Interviewer: What is the target, and where does the binder sit?

Designer: It is a Dabb family protein from Actinomycetes. A nanobody is modelled against a helix, a neighbouring strand and the loop after that strand. All structures and binding effects here are predictions, so experiments might show otherwise.

Interviewer: The target sequence is MFRHVVMFKLVETTTAVQKEALLAGLSRLPGQINQIRSFSVGLDARLAEGNFDVVVMVDFDTADDYVDYAAHPAHREFVTNCVLPVLATRSAVQYAFDR

The starting nanobody, numbered sequentially rather than by an antibody scheme, is QVQLQESGGGLVQAGGSLTLSCAVSGLPPNIIVLGWFRQAPGKEREFVAAILRLGSNTYYTDSVKGRFTISRDNAKNTVFLQMNSLKPEDTAVYYCAASFTLTIPKDSLLIDADYWGQGTQVTVSS

Predicted complex (target, then binder):
Amino acid sequence: MFRHVVMFKLVETTTAVQKEALLAGLSRLPGQINQIRSFSVGLDARLAEGNFDVVVMVDFDTADDYVDYAAHPAHREFVTNCVLPVLATRSAVQYAFDR
Amino acid sequence: QVQLQESGGGLVQAGGSLTLSCAVSGLPPNIIVLGWFRQAPGKEREFVAAILRLGSNTYYTDSVKGRFTISRDNAKNTVFLQMNSLKPEDTAVYYCAASFTLTIPKDSLLIDADYWGQGTQVTVSS
Repeated sequence: MFRHVVMFKLVETTTAVQKEALLAGLSRLPGQINQIRSFSVGLDARLAEGNFDVVVMVDFDTADDYVDYAAHPAHREFVTNCVLPVLATRSAVQYAFDR
Repeated sequence: QVQLQESGGGLVQAGGSLTLSCAVSGLPPNIIVLGWFRQAPGKEREFVAAILRLGSNTYYTDSVKGRFTISRDNAKNTVFLQMNSLKPEDTAVYYCAASFTLTIPKDSLLIDADYWGQGTQVTVSS
């Protein structure tokens, strides 16, 4: 198994409608991209200053499946339409794991 | 303190309809999914339907698609499950549920939650 973890920090001017679009776009990706084995999204609890706002965790069978996911037209459309307009900072980590 | 309270269960004949309600209070603001699970006698609890707390995206297990509709009323803090064309295999205890995460396994739907209601019995007679 291969895991990609990404966190987004959103710009302060992000509207409620833009947050809804981000979550809706994230939720559609598993149905559009066959390489996704598991997809998880969470919102920050706001218990500490400096936290990111959204976490996304995507699991694949292989690292090559991640490469196909990152290049997939649905992923690029999602990033362009839903992420880039609201993105202040992005951080990510990836690793292989068993199960 | 989080509370999820189901109501609207009962006995119904096959082909009939029921509406389940879940009154929600004390839900943390970073809960993003509300939903319904069910457990038939002698079986494991299974996912039925879910709705995002923001927006309108909904998810259903295959066996209920086209028959069940999940909805919510934010003003009343209530989640609904409209169940139409009921079958005897729909007989179960139905649980309202809430989750901090939206998790979508490729070959299965959301399989766990962070908060659970007490359950309401739905019995579909043949």

Each variant is compared with the parent sequence, the best design so far. Does L54M+G55V+Y59I+L102G gain affinity?

Designer: No, predicted affinity falls sharply. In the parent sequence, L54 rests on target L23, G55 grazes target E20, and Y59 hydrogen-bonds to target S27. L102 packs against that serine and pairs its backbone with target V41. Glycine may loosen this pairing, but the variant has no reliable placement, and no single mutation can be blamed.

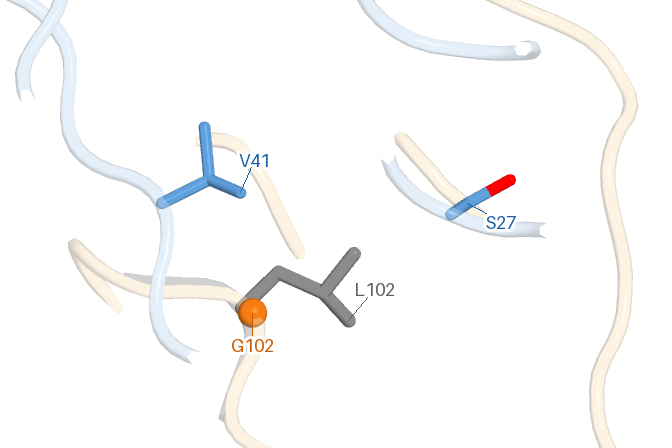
Binder L102G beside target S27 and V41, with the old side chain gray, the new one orange and the target blue. In every panel, a dashed line is a polar contact in that particular model; the text counts only contacts that most of the models share.

Interviewer: Can you tell me whether Y59I+I104V damages the interface?

Designer: No, binding is predicted to hold, and the parent sequence stays. Position 59 loses its hydrogen bond to target S27, suggesting that bond is dispensable. Valine, like isoleucine, is branched and nonpolar, and keeps position 104 against target P30, with its backbone bonded to target F39.

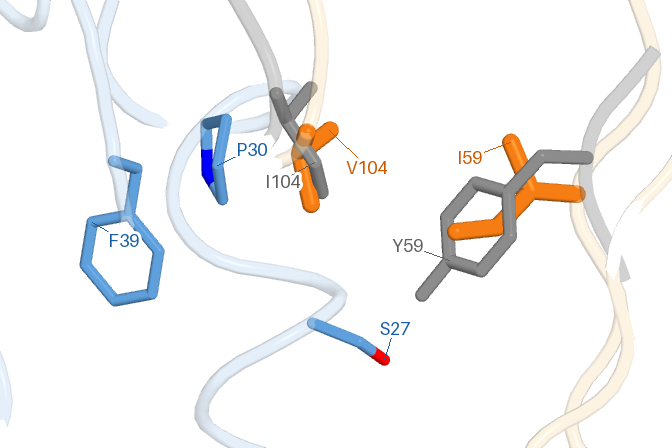
Binder Y59I+I104V with target S27, P30 and F39.

Interviewer: Is L52P+G55R+Y59R+T103V neutral for binding?

Designer: No, it is predicted to be very detrimental, with no convincing complex. Beforehand, L52 and G55 skim the target helix, while Y59 and T103 hydrogen-bond to target S27 and S40 respectively. Valine lacks threonine's hydroxyl, proline may distort CDR2, and the arginines may crowd the helix.

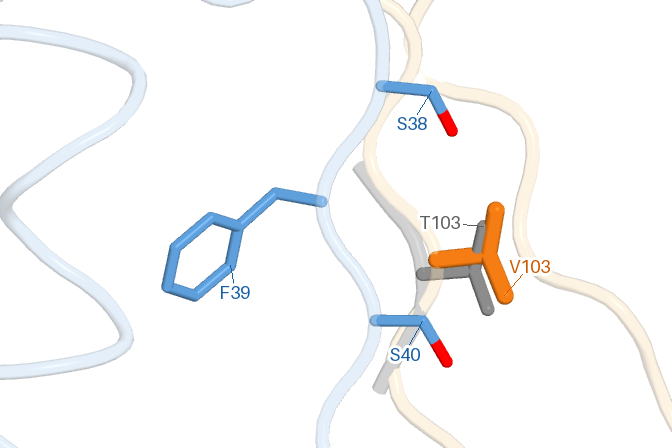
Binder T103V with target S38, F39 and S40.

Interviewer: So if I introduce G55A, does binding go down?

Designer: No, predicted binding goes up, and this becomes the parent sequence. Glycine in CDR2 only brushes target E20, while alanine also brushes target A24. The existing hydrogen bonds from binder N57 and Y59 to target S27 go, though Y59 now reaches that residue's backbone. These contacts hardly explain the gain; perhaps alanine steadies the loop.

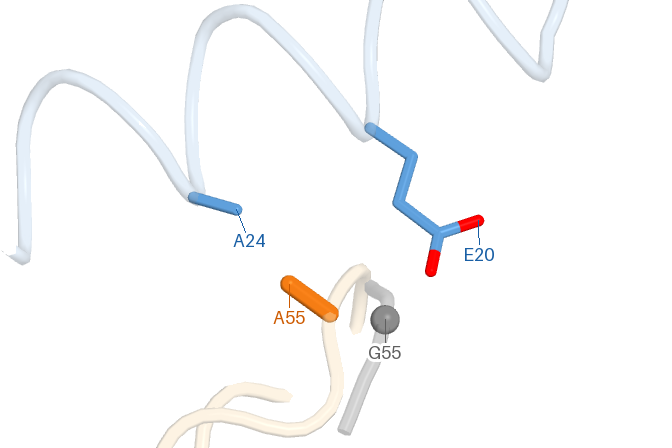
Binder G55A with target E20 and A24.

Interviewer: Is it true that N30F+L54N+N57W+F100Y leaves binding unaffected?

Designer: No, modelled binding drops steeply, and the nanobody's placement becomes uncertain. In the parent sequence, N30 lies against target L43 and A45, L54 against target L23, and N57 against target A24, while F100 skims the strand. Asparagine may weaken the leucine pairing, and tryptophan may be too bulky.

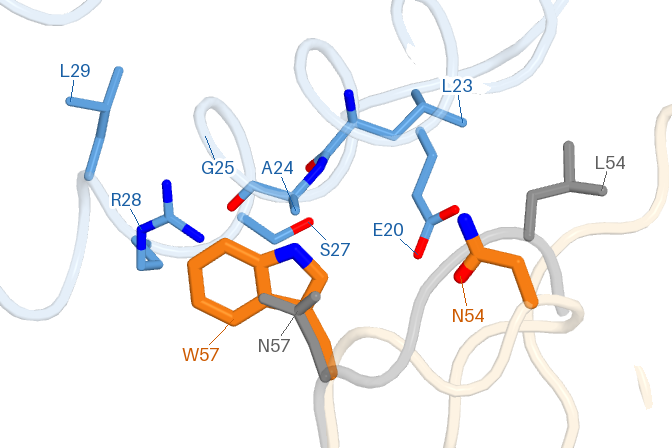
Binder L54N+N57W, overlaid on the earlier pose, near target L23, A24 and S27.

Interviewer: What happens to affinity with I32G?

Designer: Predicted affinity falls a long way. I32 in CDR1 packs against target V41 and L43, whereas glycine keeps no lasting contact. As this is the only mutation, covering that hydrophobic patch appears important.

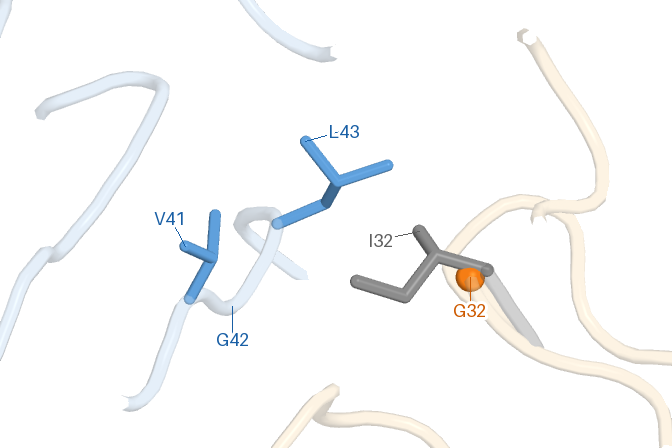
Binder I32G with target V41, G42 and L43.

Interviewer: Does L52T+N57T+I104S+K106Q improve affinity?

Designer: No, it greatly reduces predicted affinity, leaving no dependable pose. Beforehand, L52 and N57 face the helix, I104 covers target P30, and K106 bonds to the backbones of target N34 and R37. Since valine is tolerated at 104, losing nonpolar bulk to serine is one plausible cause.

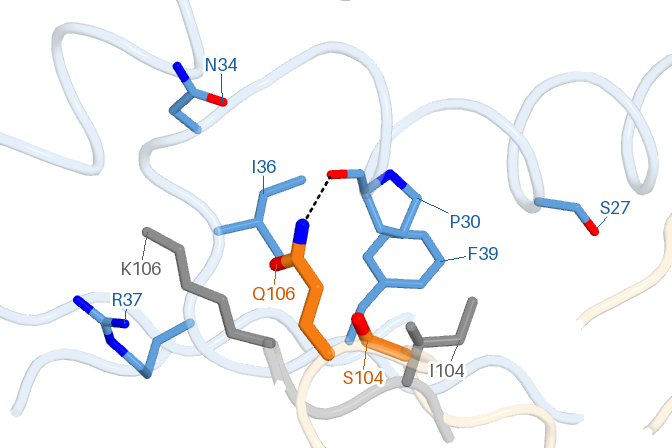
Binder I104S+K106Q with target P30, N34, R37 and F39.

Interviewer: Would N30R+L52I+A55N+T103I damage the interface?

Designer: Yes, binding is expected to suffer badly, and no clear docking emerges. Isoleucine cannot reproduce T103's side-chain hydrogen bond to target S40. Arginine may fit poorly where N30 meets target L43 and A45, and the light helix contacts of L52 and A55 could also be disturbed.

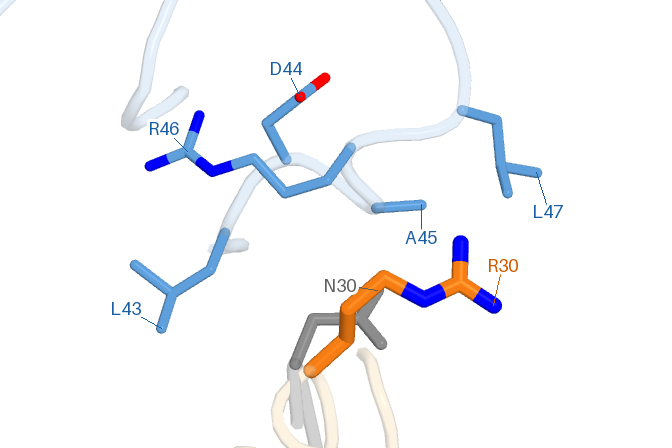
Binder N30R, overlaid on the earlier pose, near target L43, D44 and A45.

Interviewer: Is N30S+Y59F+L102R+T103L a neutral change?

Designer: No, it is strongly detrimental in the prediction, which finds no settled arrangement. It removes the hydroxyls of Y59 and T103, which bond to the target's S27 backbone and S40. It also shortens N30 beside target L43 and replaces L102, beside target S27, with a long cation. Their effects cannot be separated.

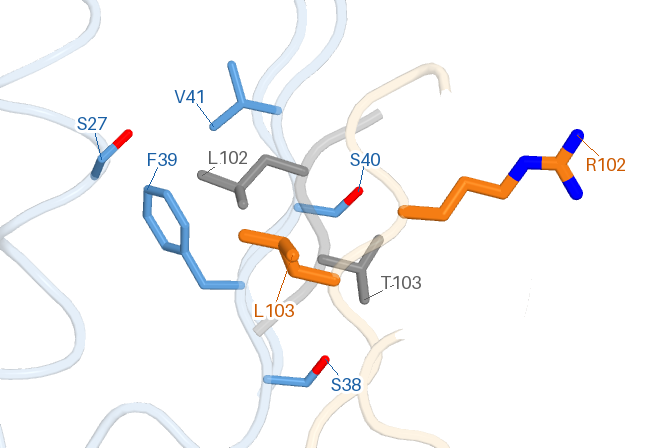
Binder L102R+T103L, overlaid on the earlier pose, near target S27, S40 and V41.

Interviewer: If I introduce N30Y+Y59Q+I104Y+K106S, does binding go down?

Designer: Yes, computed binding drops heavily, and the new contacts cannot be trusted. Tyrosines may be too large where N30 meets target L43 and A45 and where I104 meets target P30. The shorter replacements for Y59 and K106 might also miss the backbones of target S27 and N34.

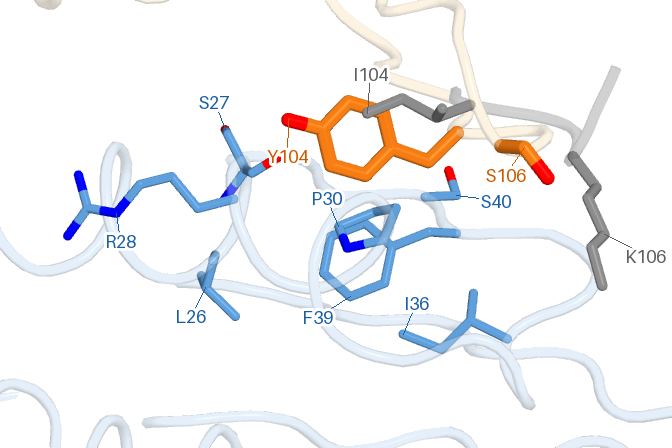
Binder I104Y+K106S, overlaid on the earlier pose, near target P30, I36 and F39.

Interviewer: Is it true that P29S+P105R would leave binding unaffected?

Designer: No, predicted binding rises, and both mutations join the parent sequence. Position 29 makes no persistent target contact either way, and 105 only grazes target R37 and S38 before and after. The contacts don't explain it, though replacing prolines might let the loops settle better.

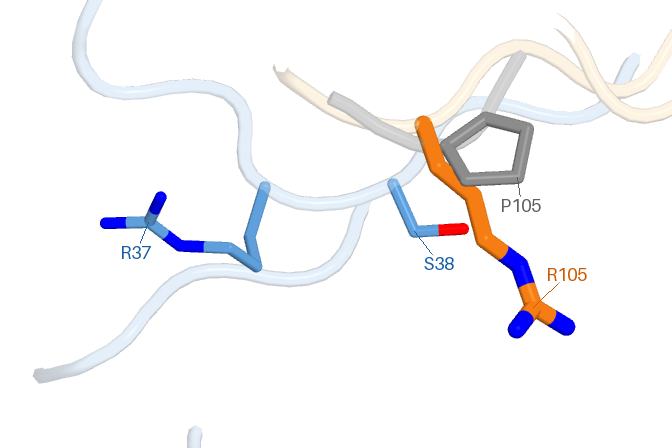
Binder P105R with target R37 and S38.

Interviewer: What happens to affinity when T101H is introduced?

Designer: Modelled affinity falls. Threonine in CDR3 lightly touches target V41. Histidine also brushes target S40, but neighbouring binder L102 loses its packing against target S27. The ring may nudge the loop out of place.

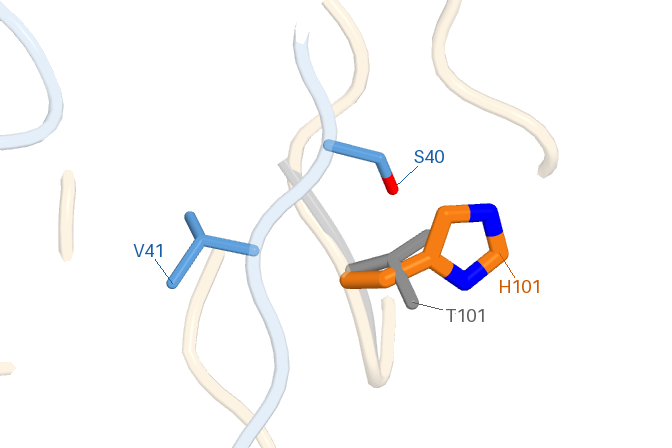
Binder T101H with target S40 and V41.

Interviewer: Is L52N a gain-of-affinity mutation?

Designer: No, it reduces predicted affinity. Leucine in CDR2 skims target L23 and S27. Asparagine gains a hydrogen bond to that serine, but binder N57 and Y59 lose theirs to the backbones of target A24 and S27. The new bond apparently does not repay the disruption around it.

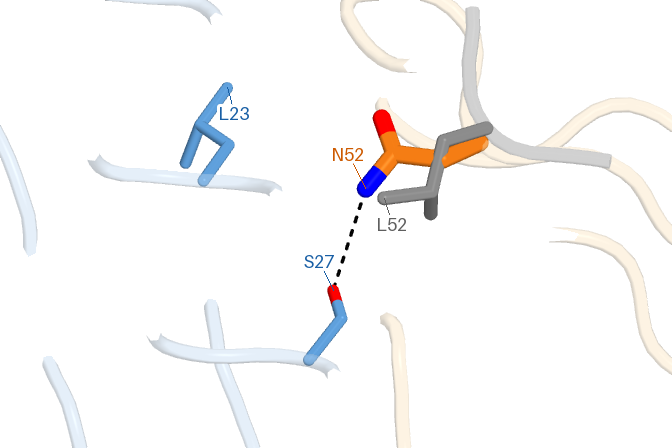
Binder L52N with target L23 and S27.

Interviewer: Can you tell me whether N30K+T101I harms the interface?

Designer: Yes, predicted binding suffers greatly. Position 30 trades its packing against target L43 and A45 for contact with target D44. Isoleucine at 101 keeps a faint touch on target V41 and adds one on target S40. Either the lost CDR1 packing or extra bulk at 101 could be responsible.

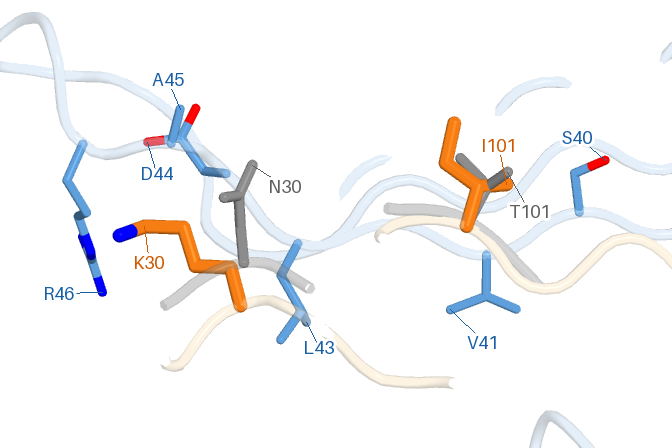
Binder N30K+T101I with target S40, V41, L43, D44 and A45.

Interviewer: Is K106R neutral as far as binding goes?

Designer: Yes, it is predicted to be neutral, so lysine stays. Both residues lie against target R37 and bond to the backbones of target N34 and R37. Arginine adds a bond to the target's Q35 backbone and a salt bridge with target D61. The cost of shedding water may offset those additions.

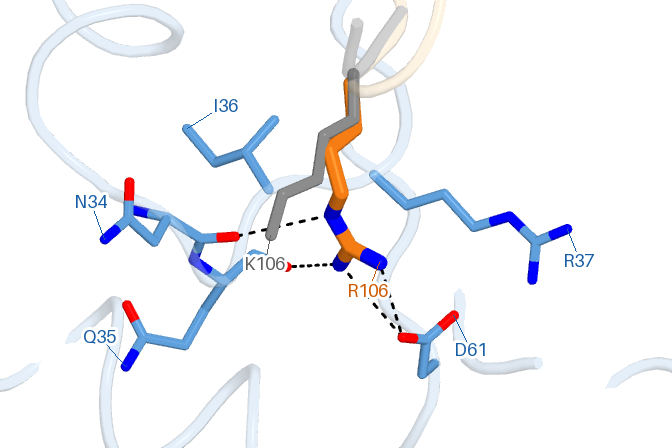
Binder K106R with target N34, Q35, R37 and D61.

Interviewer: So if I introduce S56P+N57V+L102E+L110V, does binding go down?

Designer: No, predicted binding goes up, and all four are kept. P56 packs against target E20, which serine only grazes, and binder A55 now packs there too. V57 gives up asparagine's bond to the target's A24 backbone but rests on target A24 and S27. E102 swaps packing against that serine for a hydrogen bond, keeping its backbone pairing with target V41. Position 110 has no stable target contact either way.

Binder Y59 and K106 lose their bonds to the backbones of target S27 and N34. A closer fit along the helix may outweigh that, but no mutation can take sole credit.

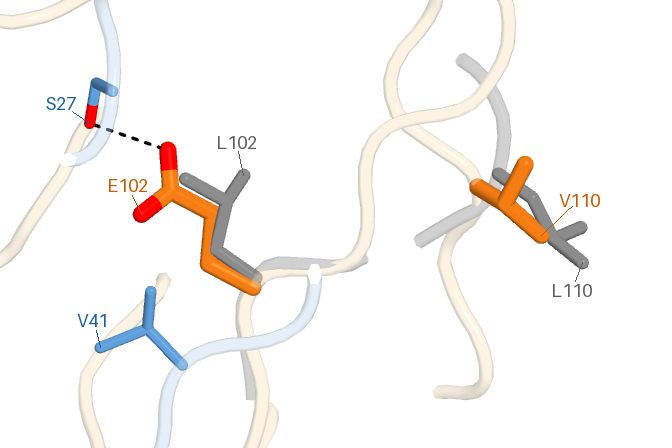
Binder L102E+L110V with target S27 and V41.

Interviewer: Which design is best overall?

Designer: The one carrying P29S+G55A+S56P+N57V+L102E+P105R+L110V. It is predicted to bind far better than the start, with a confidently modelled interface. Its sequence is QVQLQESGGGLVQAGGSLTLSCAVSGLPSNIIVLGWFRQAPGKEREFVAAILRLAPVTYYTDSVKGRFTISRDNAKNTVFLQMNSLKPEDTAVYYCAASFTETIRKDSLVIDADYWGQGTQVTVSS

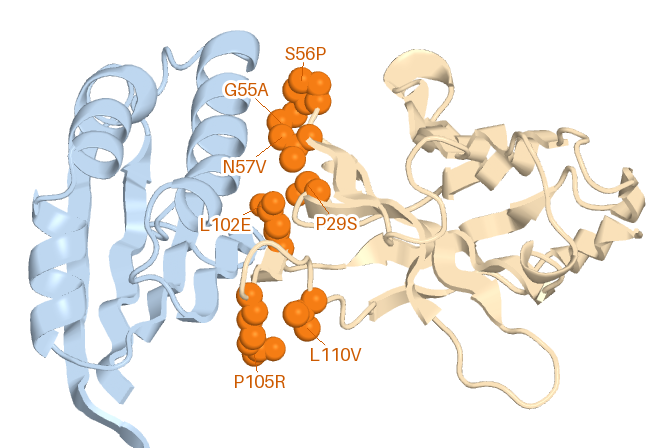
The final complex, with the target pale blue, the binder pale orange and side chains that differ from the start as orange spheres.

Interviewer: What does this target want from a binder?

Designer: The predictions favor a CDR3 running along the target strand, with the backbones of binder 102 and 104 bonded to target V41 and F39. Leucine or glutamate at 102 can engage target S27, threonine at 103 offers a hydroxyl to target S40, and isoleucine or valine at 104 covers target P30. In the final model, binder R105 also rests on target S38, and binder D107 bonds to the target's G31 backbone.

In CDR1, they favor hydrophobic I32 over target V41 and L43, with N30 against the adjoining loop. In CDR2, they favor leucines at 52 and 54 near target L23, and compact nonpolar residues at 55 to 57 against target E20, A24 and S27.

They disfavor glycine at 32, asparagine at 52 and histidine at 101. Every variant replacing N30 or T103 also fares much worse, although always alongside other mutations. Extra polar contacts alone bring no predicted gain at 52 or 106, so the predictions favor preserving the backbone pairing and close packing first.